# Fitting a nanobody to a gluconate 2-dehydrogenase subunit 3 family protein

The surface this nanobody covers is mostly helical, with a few loops, and mixes hydrophobic side chains with charged ones. It belongs to a gluconate 2-dehydrogenase subunit 3 family protein from Betaproteobacteria. All structures and binding outcomes here are computed, not measured.

Target: MDVSRRSILKALGLGGLMTLAGGIAWKFRHKLVPFSEREEKILSRYIDLFIPADESPGALDLKLDASIINKARSNAGYAWLMRQGCAWLEQEAQSVFRGAFLRLPENQQIILIERLSTQSRGSTGFRFFRTLREDLFEKFYSRPEIWISLGFNGPPQPLGFTDHALPVRRDGRL

Starting nanobody: DVQLQASGGGSVQAGGSLRLSCVASQNLLIFFGIGWYRQVPGSQRERVALIMDEIPFYAGSVEGRFTISRDNAKNSIYLQMNNLKPEDSAVYYCRASRRHSYWGQGTQVTVSS

This is the structural model for those sequences.
């Protein structure tokens, strides 16, 4: 194609076509694709490692793995990001420990999550780490059974709640 | 096994400030459940502040006066306590929790009127 005024005008028109084609490719790139059973197990294990049970319920006790997977089923961009995280964990498990992520002992799984947290901020791995942590945090600490068991009165909000909202202060009735 | 070392307690007059520090033997700070508790003799230990990642939570009695923070490079969490009141007098404990709770030794805070 000659570098001329006519070529520039055609390139602008072709640029519009490429923009439309790019939008179509982006749409298909983010198509809903079902998680494999393995990917679901990796996410559940990751979530359990991240917020395990202690004297209070953990993320799995609250079914937060199901909540994350359900969100992914209806959000193609979110599903894609969760898959990239699973792929990263599998590749890194093989590279560093010569094993599948799910078969590694817990201390090695934790090492991989720590490495994920130190990825560059623009990387897909860091986006996975941060997005999933923020979603888990929002879902976990918004549950009444969690903030009540921690002694806080209400869900986390910018100015959200006071200790005086508890029914306990109202005549001891719960 | 996680070991926690708390420090920074002391005596101060009402309206004063103190900064508590807690150093962890391991890097657990990205995994959550790190916070400060306090106990007055004869009472149960109460939660004062919790930090999950970079997001803090406070008891209503200290909100606006206390600030929890962390420094991952130093495996440390801090509690900045401003505008201290006599009712803030207690033994303060740091806690890290993942599958088990790990407690630091207490540090005494005494606020005189």
């Amino acid at each position: 194609m000659d570098v001329s005024r006519r070529s520039i005008l055609k390139a602008l028109g072709l640029g519009g076509l490429m923009t439309l084609a790019g939008g179509i490719a982006w749409k298909f790139r983010h198509k809903l694709v079902p998680f494999s059973e393995r990917e679901e197990k990796i996410l559940s294990r990751y979530i359990d490692l991240f917020i395990p049970a202690d004297e209070s319920p953990g993320a799995l006790d609250l079914k937060l793995d199901a909540s994350i997977i359900n969100k992914a089923r209806s959000n193609a961009g979110y599903a894609w990001l969760m898959r990239q995280g699973c792929a990263w964990l599998e590749q890194e498990a093989q590279s560093v420990f010569r094993g599948a992520f799910l078969r590694l002992p817990e201390n090695q799984q934790i090492i991989l999550i720590e490495r994920l947290s130190t990825q560059s901020r623009g990387s897909t791995g860091f986006r996975f780490f941060r997005t999933l942590r923020e979603d888990l945090f929002e879902k976990f600490y918004s549950r009444p059974e969690i903030w009540i068991s921690l002694g806080f009165n209400g869900p986390p909000q910018p100015l959200g709640f006071t200790d005086h909202a508890l029914p306990v202060r109202r005549d001891g009735r719960l | 096994d996680v070991q926690l070392q708390a420090s920074g307690g002391g005596s101060v007059q009402a309206g004063g400030s103190l900064r508590l520090s807690c150093v962890a033997s391991q890097n657990l700070l990205i995994f959550f459940g790190i916070g400060w508790y306090r106990q007055v003799p004869g009472s149960q230990r109460e939660r004062v502040a919790l930090i999950m990642d970079e997001i803090p939570f406070y008891a209503g009695s200290v909100e606006g006066r206390f600030t929890i923070s962390r420094d991952n490079a130093k495996n440390s969490i801090y509690l900045q306590m401003n505008n201290l009141k006599p009712e803030d007098s207690a033994v303060y404990y740091c806690r890290a929790s993942r599958r088990h709770s790990y407690w630091g030794q207490g540090t005494q805070v005494t606020v005189s009127s």

Numbering runs sequentially along each chain, not by an antibody scheme. Each step makes one or more swaps in the template, the best design so far.

## CDR3 and its neighbouring loops

How do I55K, S97A and R99K alter the way the binder recognises the target? Predicted recognition worsens, with no dependable pose. In the template, I55 rests against target F137, S97 hydrogen-bonds to target D54, and R99 forms salt bridges with target D48 and E106. Lysine keeps that charge, but alanine cannot make the hydrogen bond. No single swap can be blamed.

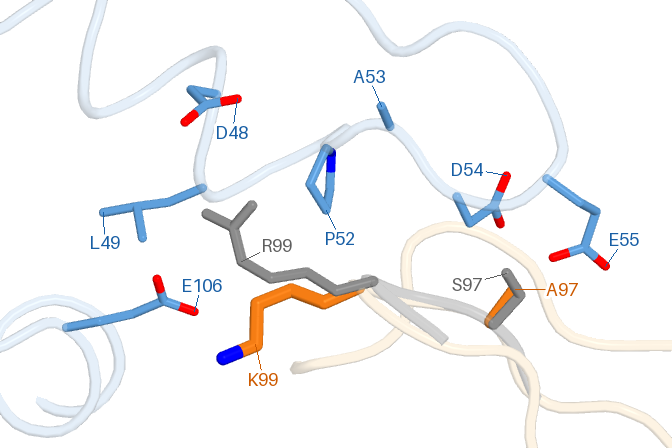
R99K and S97A, laid onto the earlier pose near target D48, D54 and E106, with old side chains gray, new ones orange and target residues blue. Only one of the repeated predictions is pictured each time, with dashes for its possible hydrogen bonds; the discussion ignores those that don't recur across predictions.

Do N27Q, D53S and R99Q leave the target bound more firmly than the template does? No, less firmly, by prediction, and the binder's placement is uncertain. N27 only grazes target E114. The other swaps remove charges that pair with the target, D53 with R133 and R99 with D48 and E106, which may explain the loss.

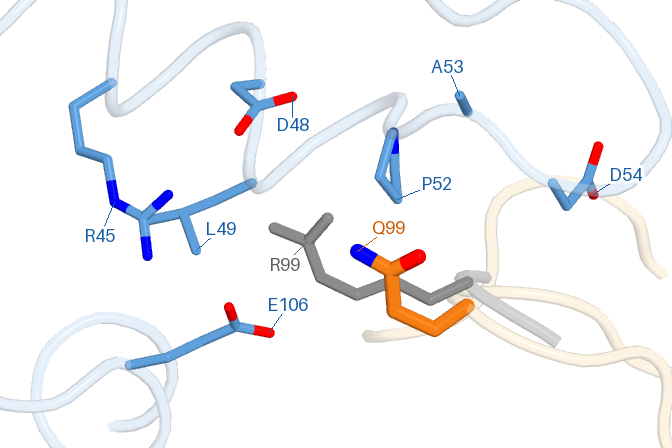
R99Q, laid onto the earlier pose near target D48 and E106.

If a variant with F32L, D53A and R99Y were built, would it beat the template? Probably not; it is predicted to fall short, without a clear docking position. The same salt bridges are given up, along with the F32 ring that lies against target I51 and P52.

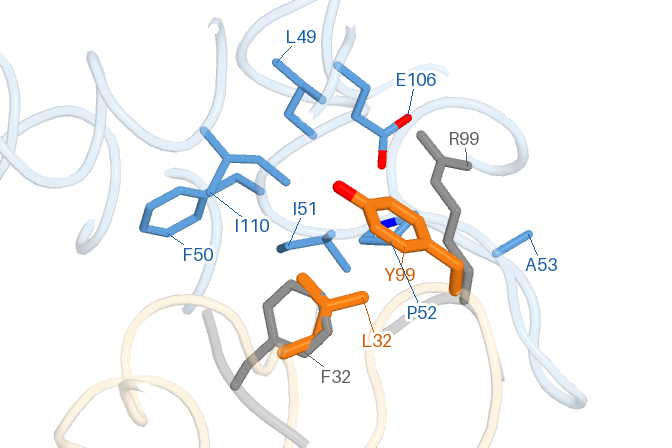
R99Y and F32L, laid onto the earlier pose near target I51, P52 and E106.

What do F57P, Y58E and R98N do to recognition? It worsens in the model, which cannot settle on a pose. Y58 hardly reaches the target, but proline removes an aromatic ring that meets target Y141, F152 and P156. Asparagine also lacks the charge for R98's salt bridge to target E106.

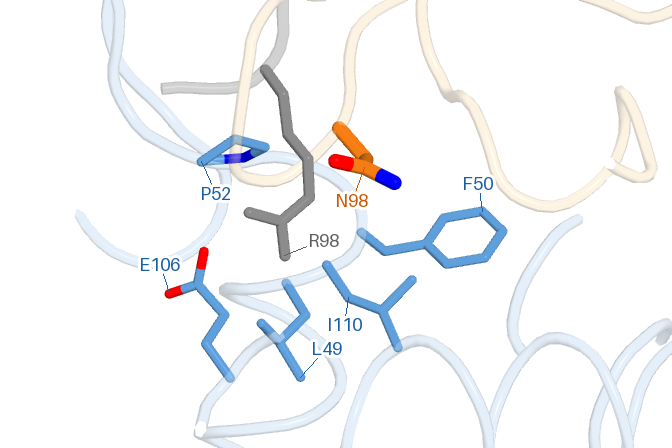
R98N beside target L49, P52 and E106.

## The aromatic pair in CDR1

Is the target held more firmly with N27S, F31P and Y58F? No, the predicted hold is weaker and the pose unreliable. N27 and Y58 are peripheral, whereas F31 sits against target F50, I110, I113 and E114. Proline offers less surface and constrains the loop, making it a plausible but unproven cause.

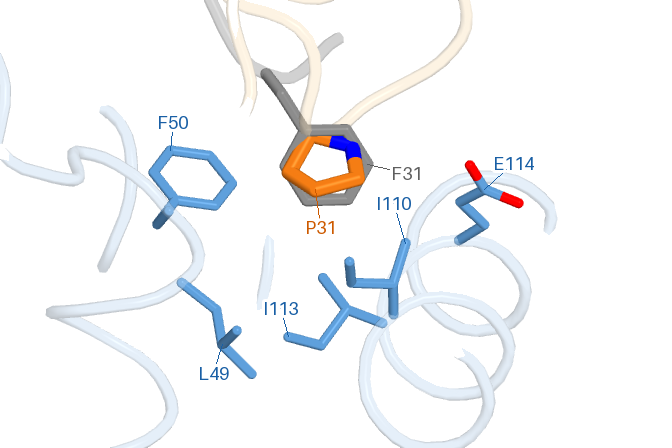
F31P beside target I110, I113 and E114.

Would F31Q alone outdo the template? Probably not; computed binding drops, and no convincing complex forms. A polar amide replaces the ring on that largely hydrophobic patch, suggesting that the patch needs nonpolar cover.

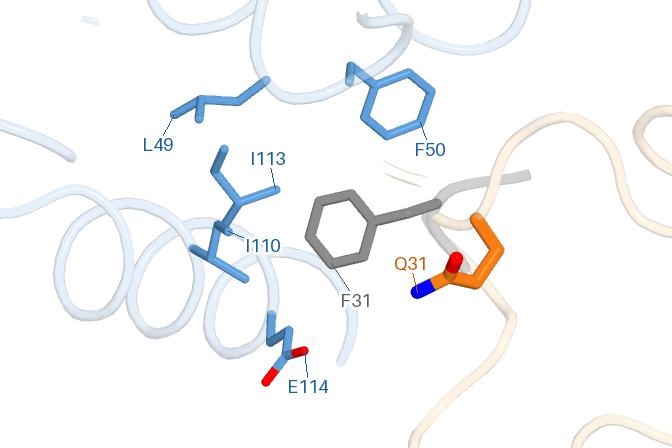
F31Q beside target F50, I110 and I113.

How does F32L by itself affect recognition? Predicted recognition worsens, leaving the pose in doubt. Leucine is still hydrophobic, but in this starting arrangement it may not reproduce the flat ring's fit against target I51 and P52.

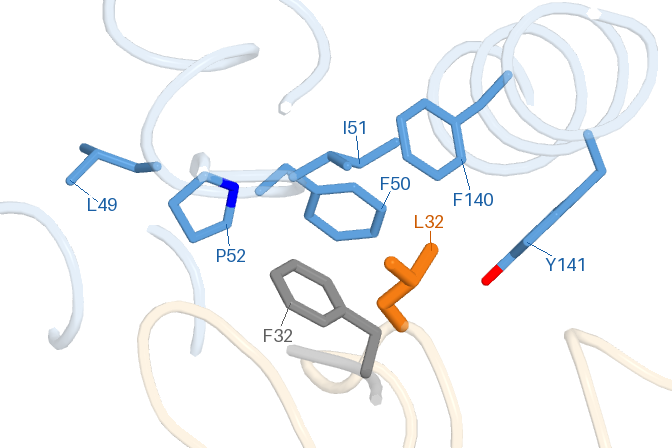
F32L beside target I51 and P52.

## Around target L49, F50 and Y141

Does R98S give a firmer hold than the template has? Yes, firmer in the prediction, and it becomes the template. Serine keeps the hydrogen bond to the backbone of target L49 but gives up arginine's salt bridge to E106 and its packing against P52 and I110.

The binder shifts: its Q26 and N27 engage target E114, while its R47 and L50 leave target F152 and its M52 leaves target F137. The smaller residue may let the binder settle differently, outweighing the lost contacts.

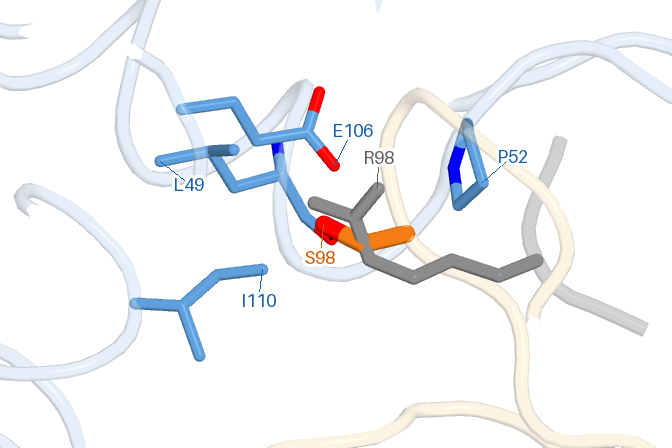
R98S beside target L49, P52, E106 and I110.

Would an L50G variant bind better? Probably not; the two are predicted to be about even, so leucine stays. Neither residue at this CDR2 position touches the target steadily. As the pose moves, binder I55 reaches target F152 and P156, and binder R47 reaches target L174, but binder F57 loses target Y141. These changes may cancel out.

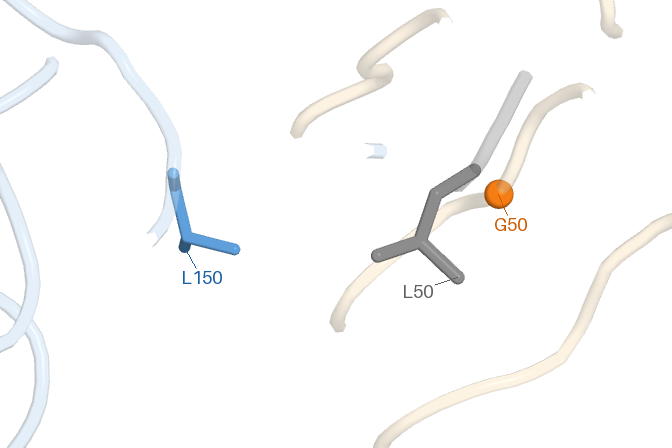
L50G near target L150.

What happens to recognition with F32N? It improves in the model, and the swap is kept. By now F32 lies among target F50, I51, F137, F140 and Y141. Asparagine retains only contact with F137 and a hydrogen bond to the F50 backbone.

The pose shifts again. Binder Q26 and N27 release target E114, N27 bonds to the backbone of target S117, and binder F57 and R99 gain target P156 and P52, respectively. The benefit may come from this rearrangement, since the local contacts do not explain it.

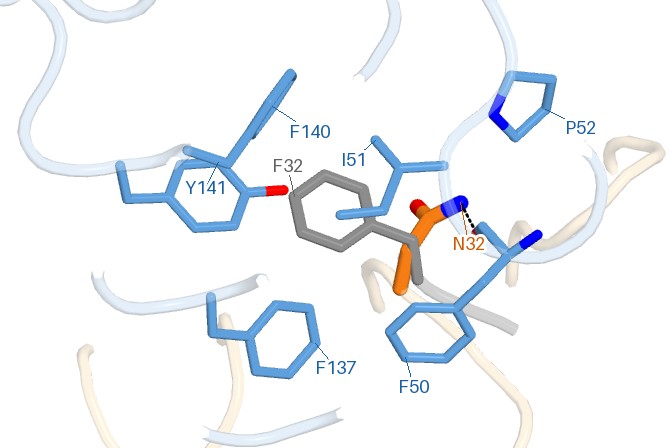
F32N among target F50, I51, F137, F140 and Y141.

## The flanks of CDR1, CDR2 and CDR3

Does Q26H tighten the hold on the target? No, predicted binding is far weaker, with no trustworthy pose. Q26 merely brushes target E114, so its contacts do not account for such a large loss.

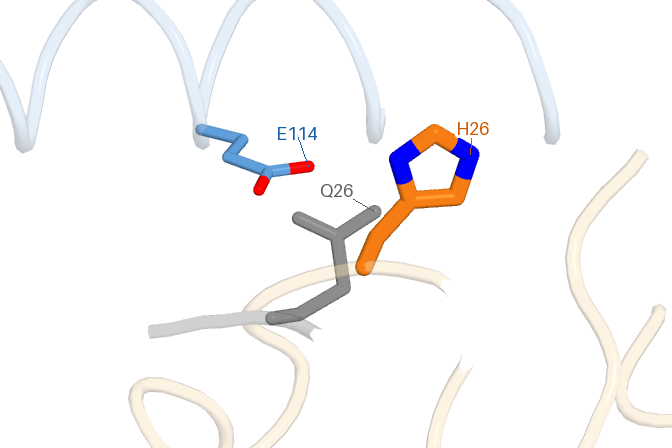
Q26H near target E114.

Would F31R, M52S and F57I together surpass the template? Probably not; they are predicted to fall far short, and the docking is unresolved. F31 now only skims target F50, R133 and F137, while M52 meets target Y141 and F57 meets target F152 and P156. Shrinking both CDR2 side chains may strip useful hydrophobic cover, though the arginine could also contribute.

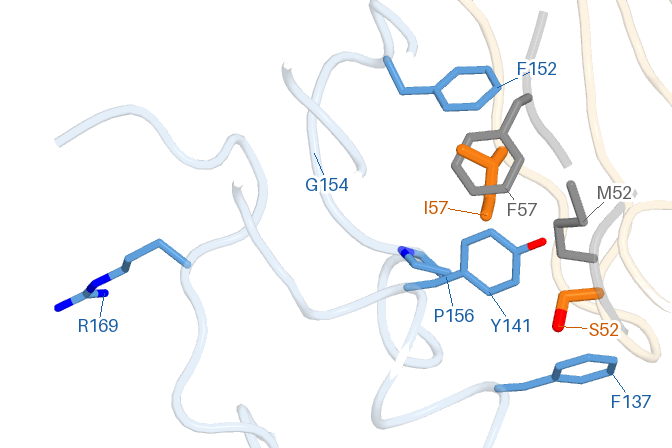
F57I and M52S near target Y141, F152 and P156.

How does S98A change recognition? Predicted recognition is essentially unchanged, and serine stays. Both side chains make only glancing contact with target L49 and P52, so the hydroxyl appears dispensable in this pose.

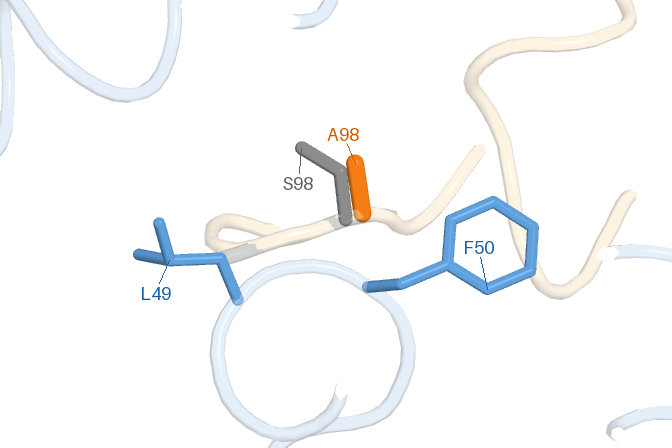
S98A beside target L49 and F50.

Is the target bound more firmly with L29G, N32Y and S98W? No, far less firmly in the computed ranking. Glycine keeps a backbone hydrogen bond to target R133 but loses leucine's packing against target F126, F129 and R130. Tyrosine still touches target F137 but drops the bond to target F50.

Tryptophan reaches target F50, I110, I113 and E114, yet the binder moves and its N27 loses its bonds to target S117. The added contacts apparently cannot repay the combined losses.

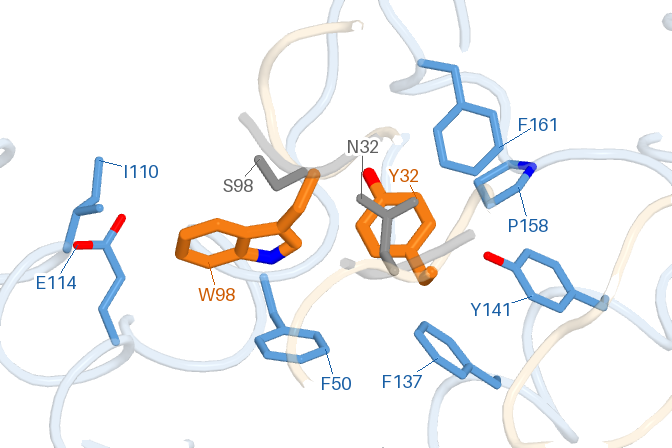
N32Y and S98W near target F50, I110 and F137, with the old binder laid onto the new pose.

Would S98V alone beat the template? Probably not; expected binding is far poorer, with no credible placement. Serine makes only light contact with target L49, F50 and P52. Since alanine is tolerated, valine's branching may crowd the site or distort CDR3.

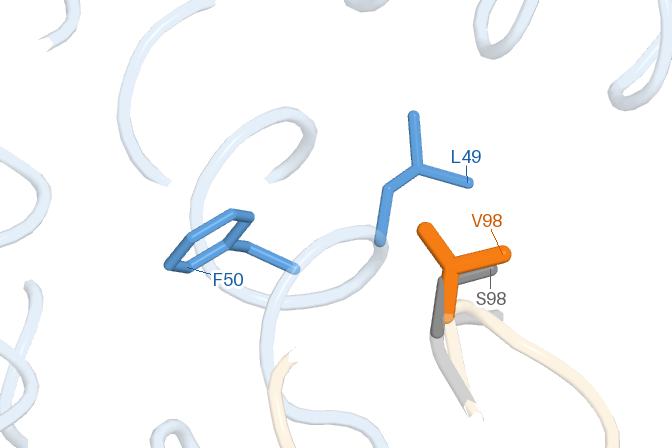
S98V beside target L49 and F50.

How do F31Y, M52I and P56F affect recognition? It worsens sharply in the prediction, and the pose becomes uncertain. F31 touches the target lightly and P56 has no steady partner, while M52 leans on target Y141. Replacing flexible methionine and rigid proline could reshape CDR2, but the effects cannot be separated.

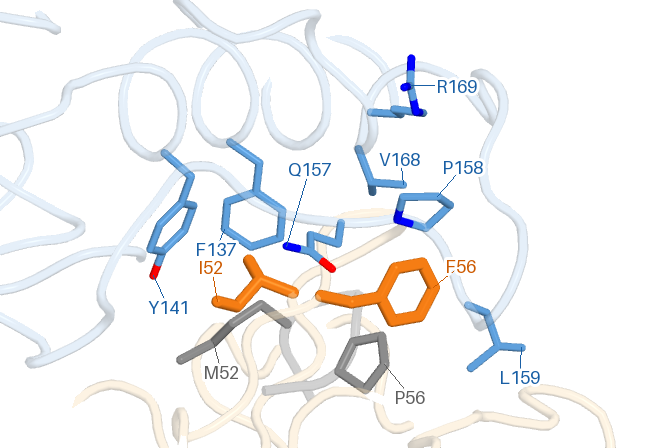
P56F and M52I near target Y141, P158 and L159.

## The F137 face and the I110 patch

Does D53Q strengthen the hold? No, modelled binding is weaker. Glutamine preserves contact with target F137 but loses the salt bridge to target R133. The negative charge probably matters, consistent with the earlier combinations containing D53S and D53A.

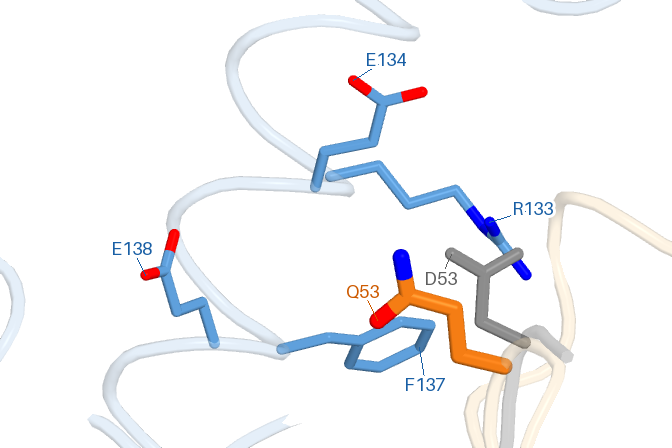
D53Q beside target R133 and F137.

If built, would a variant with N32F, I55K and R99F beat the template? Most likely, yes; it is predicted to bind better and becomes the template. The restored F32 trades asparagine's hydrogen bond for packing against target F50, I51, F137 and F140. K55 meets target Y141, whereas I55 touched target P156.

F99 gives up arginine's salt bridges to target D48 and E106, but also escapes the like charge of target R45. Its ring covers target L49, F50, I110, I113 and E114, much the same patch that binder F31 originally occupied. The pose shifts, and binder S101 bonds to target D54. Hydrophobic burial plausibly helps, though no swap earns the credit alone.

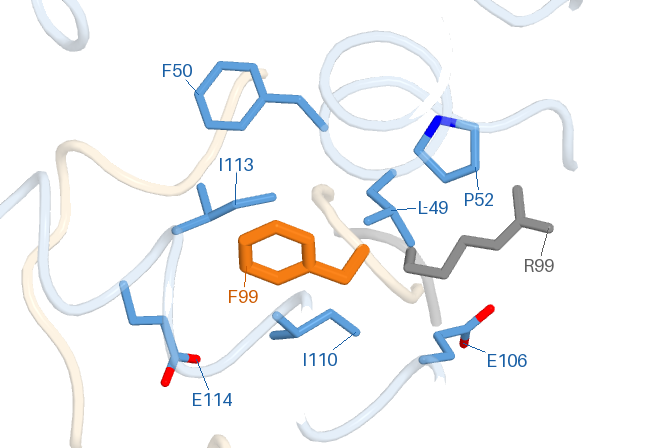
R99F against target L49, F50, I110, I113 and E114.

## What the target asks of a binder

This last design is the best overall, differing from the start by I55K, R98S and R99F. Its predicted binding is far better than the start's, with moderate confidence in the interface.

Final nanobody: DVQLQASGGGSVQAGGSLRLSCVASQNLLIFFGIGWYRQVPGSQRERVALIMDEKPFYAGSVEGRFTISRDNAKNSIYLQMNNLKPEDSAVYYCRASSFHSYWGQGTQVTVSS

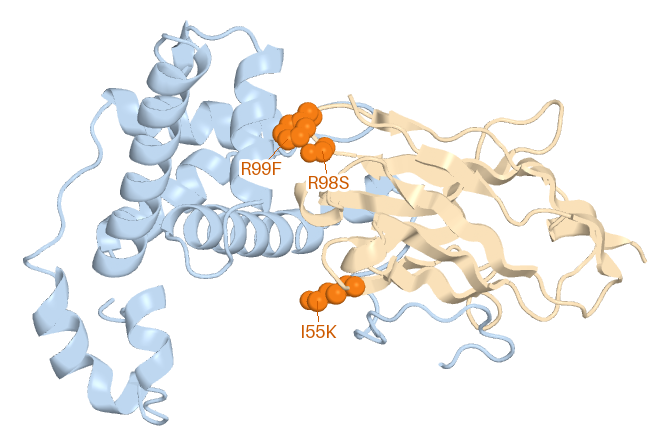
The final complex, with the target pale blue, the binder pale orange and side chains that differ from the start as orange spheres.

The predictions favor an aromatic ring on the target's F50, I110 and I113 patch, supplied first by binder F31 and finally by F99. Binder L29, M52 and F57 add hydrophobic cover over target F126, F140, Y141 and F152. Position 32 depends on context, with phenylalanine and asparagine each appearing in an improved design.

Around that core, they favor an acid at binder 53 facing target R133, and serine or alanine at 98. The final model also pairs binder R47 and R95 with the target's acidic D54 and E55 loop, and binder N27 with target S117, although no step tests these contacts alone.

The swaps to avoid, on these predictions, are S98V, D53Q, Q26H and, in the starting pose, F31Q and F32L. Because the binder shifts readily, each position is best judged in the current pose.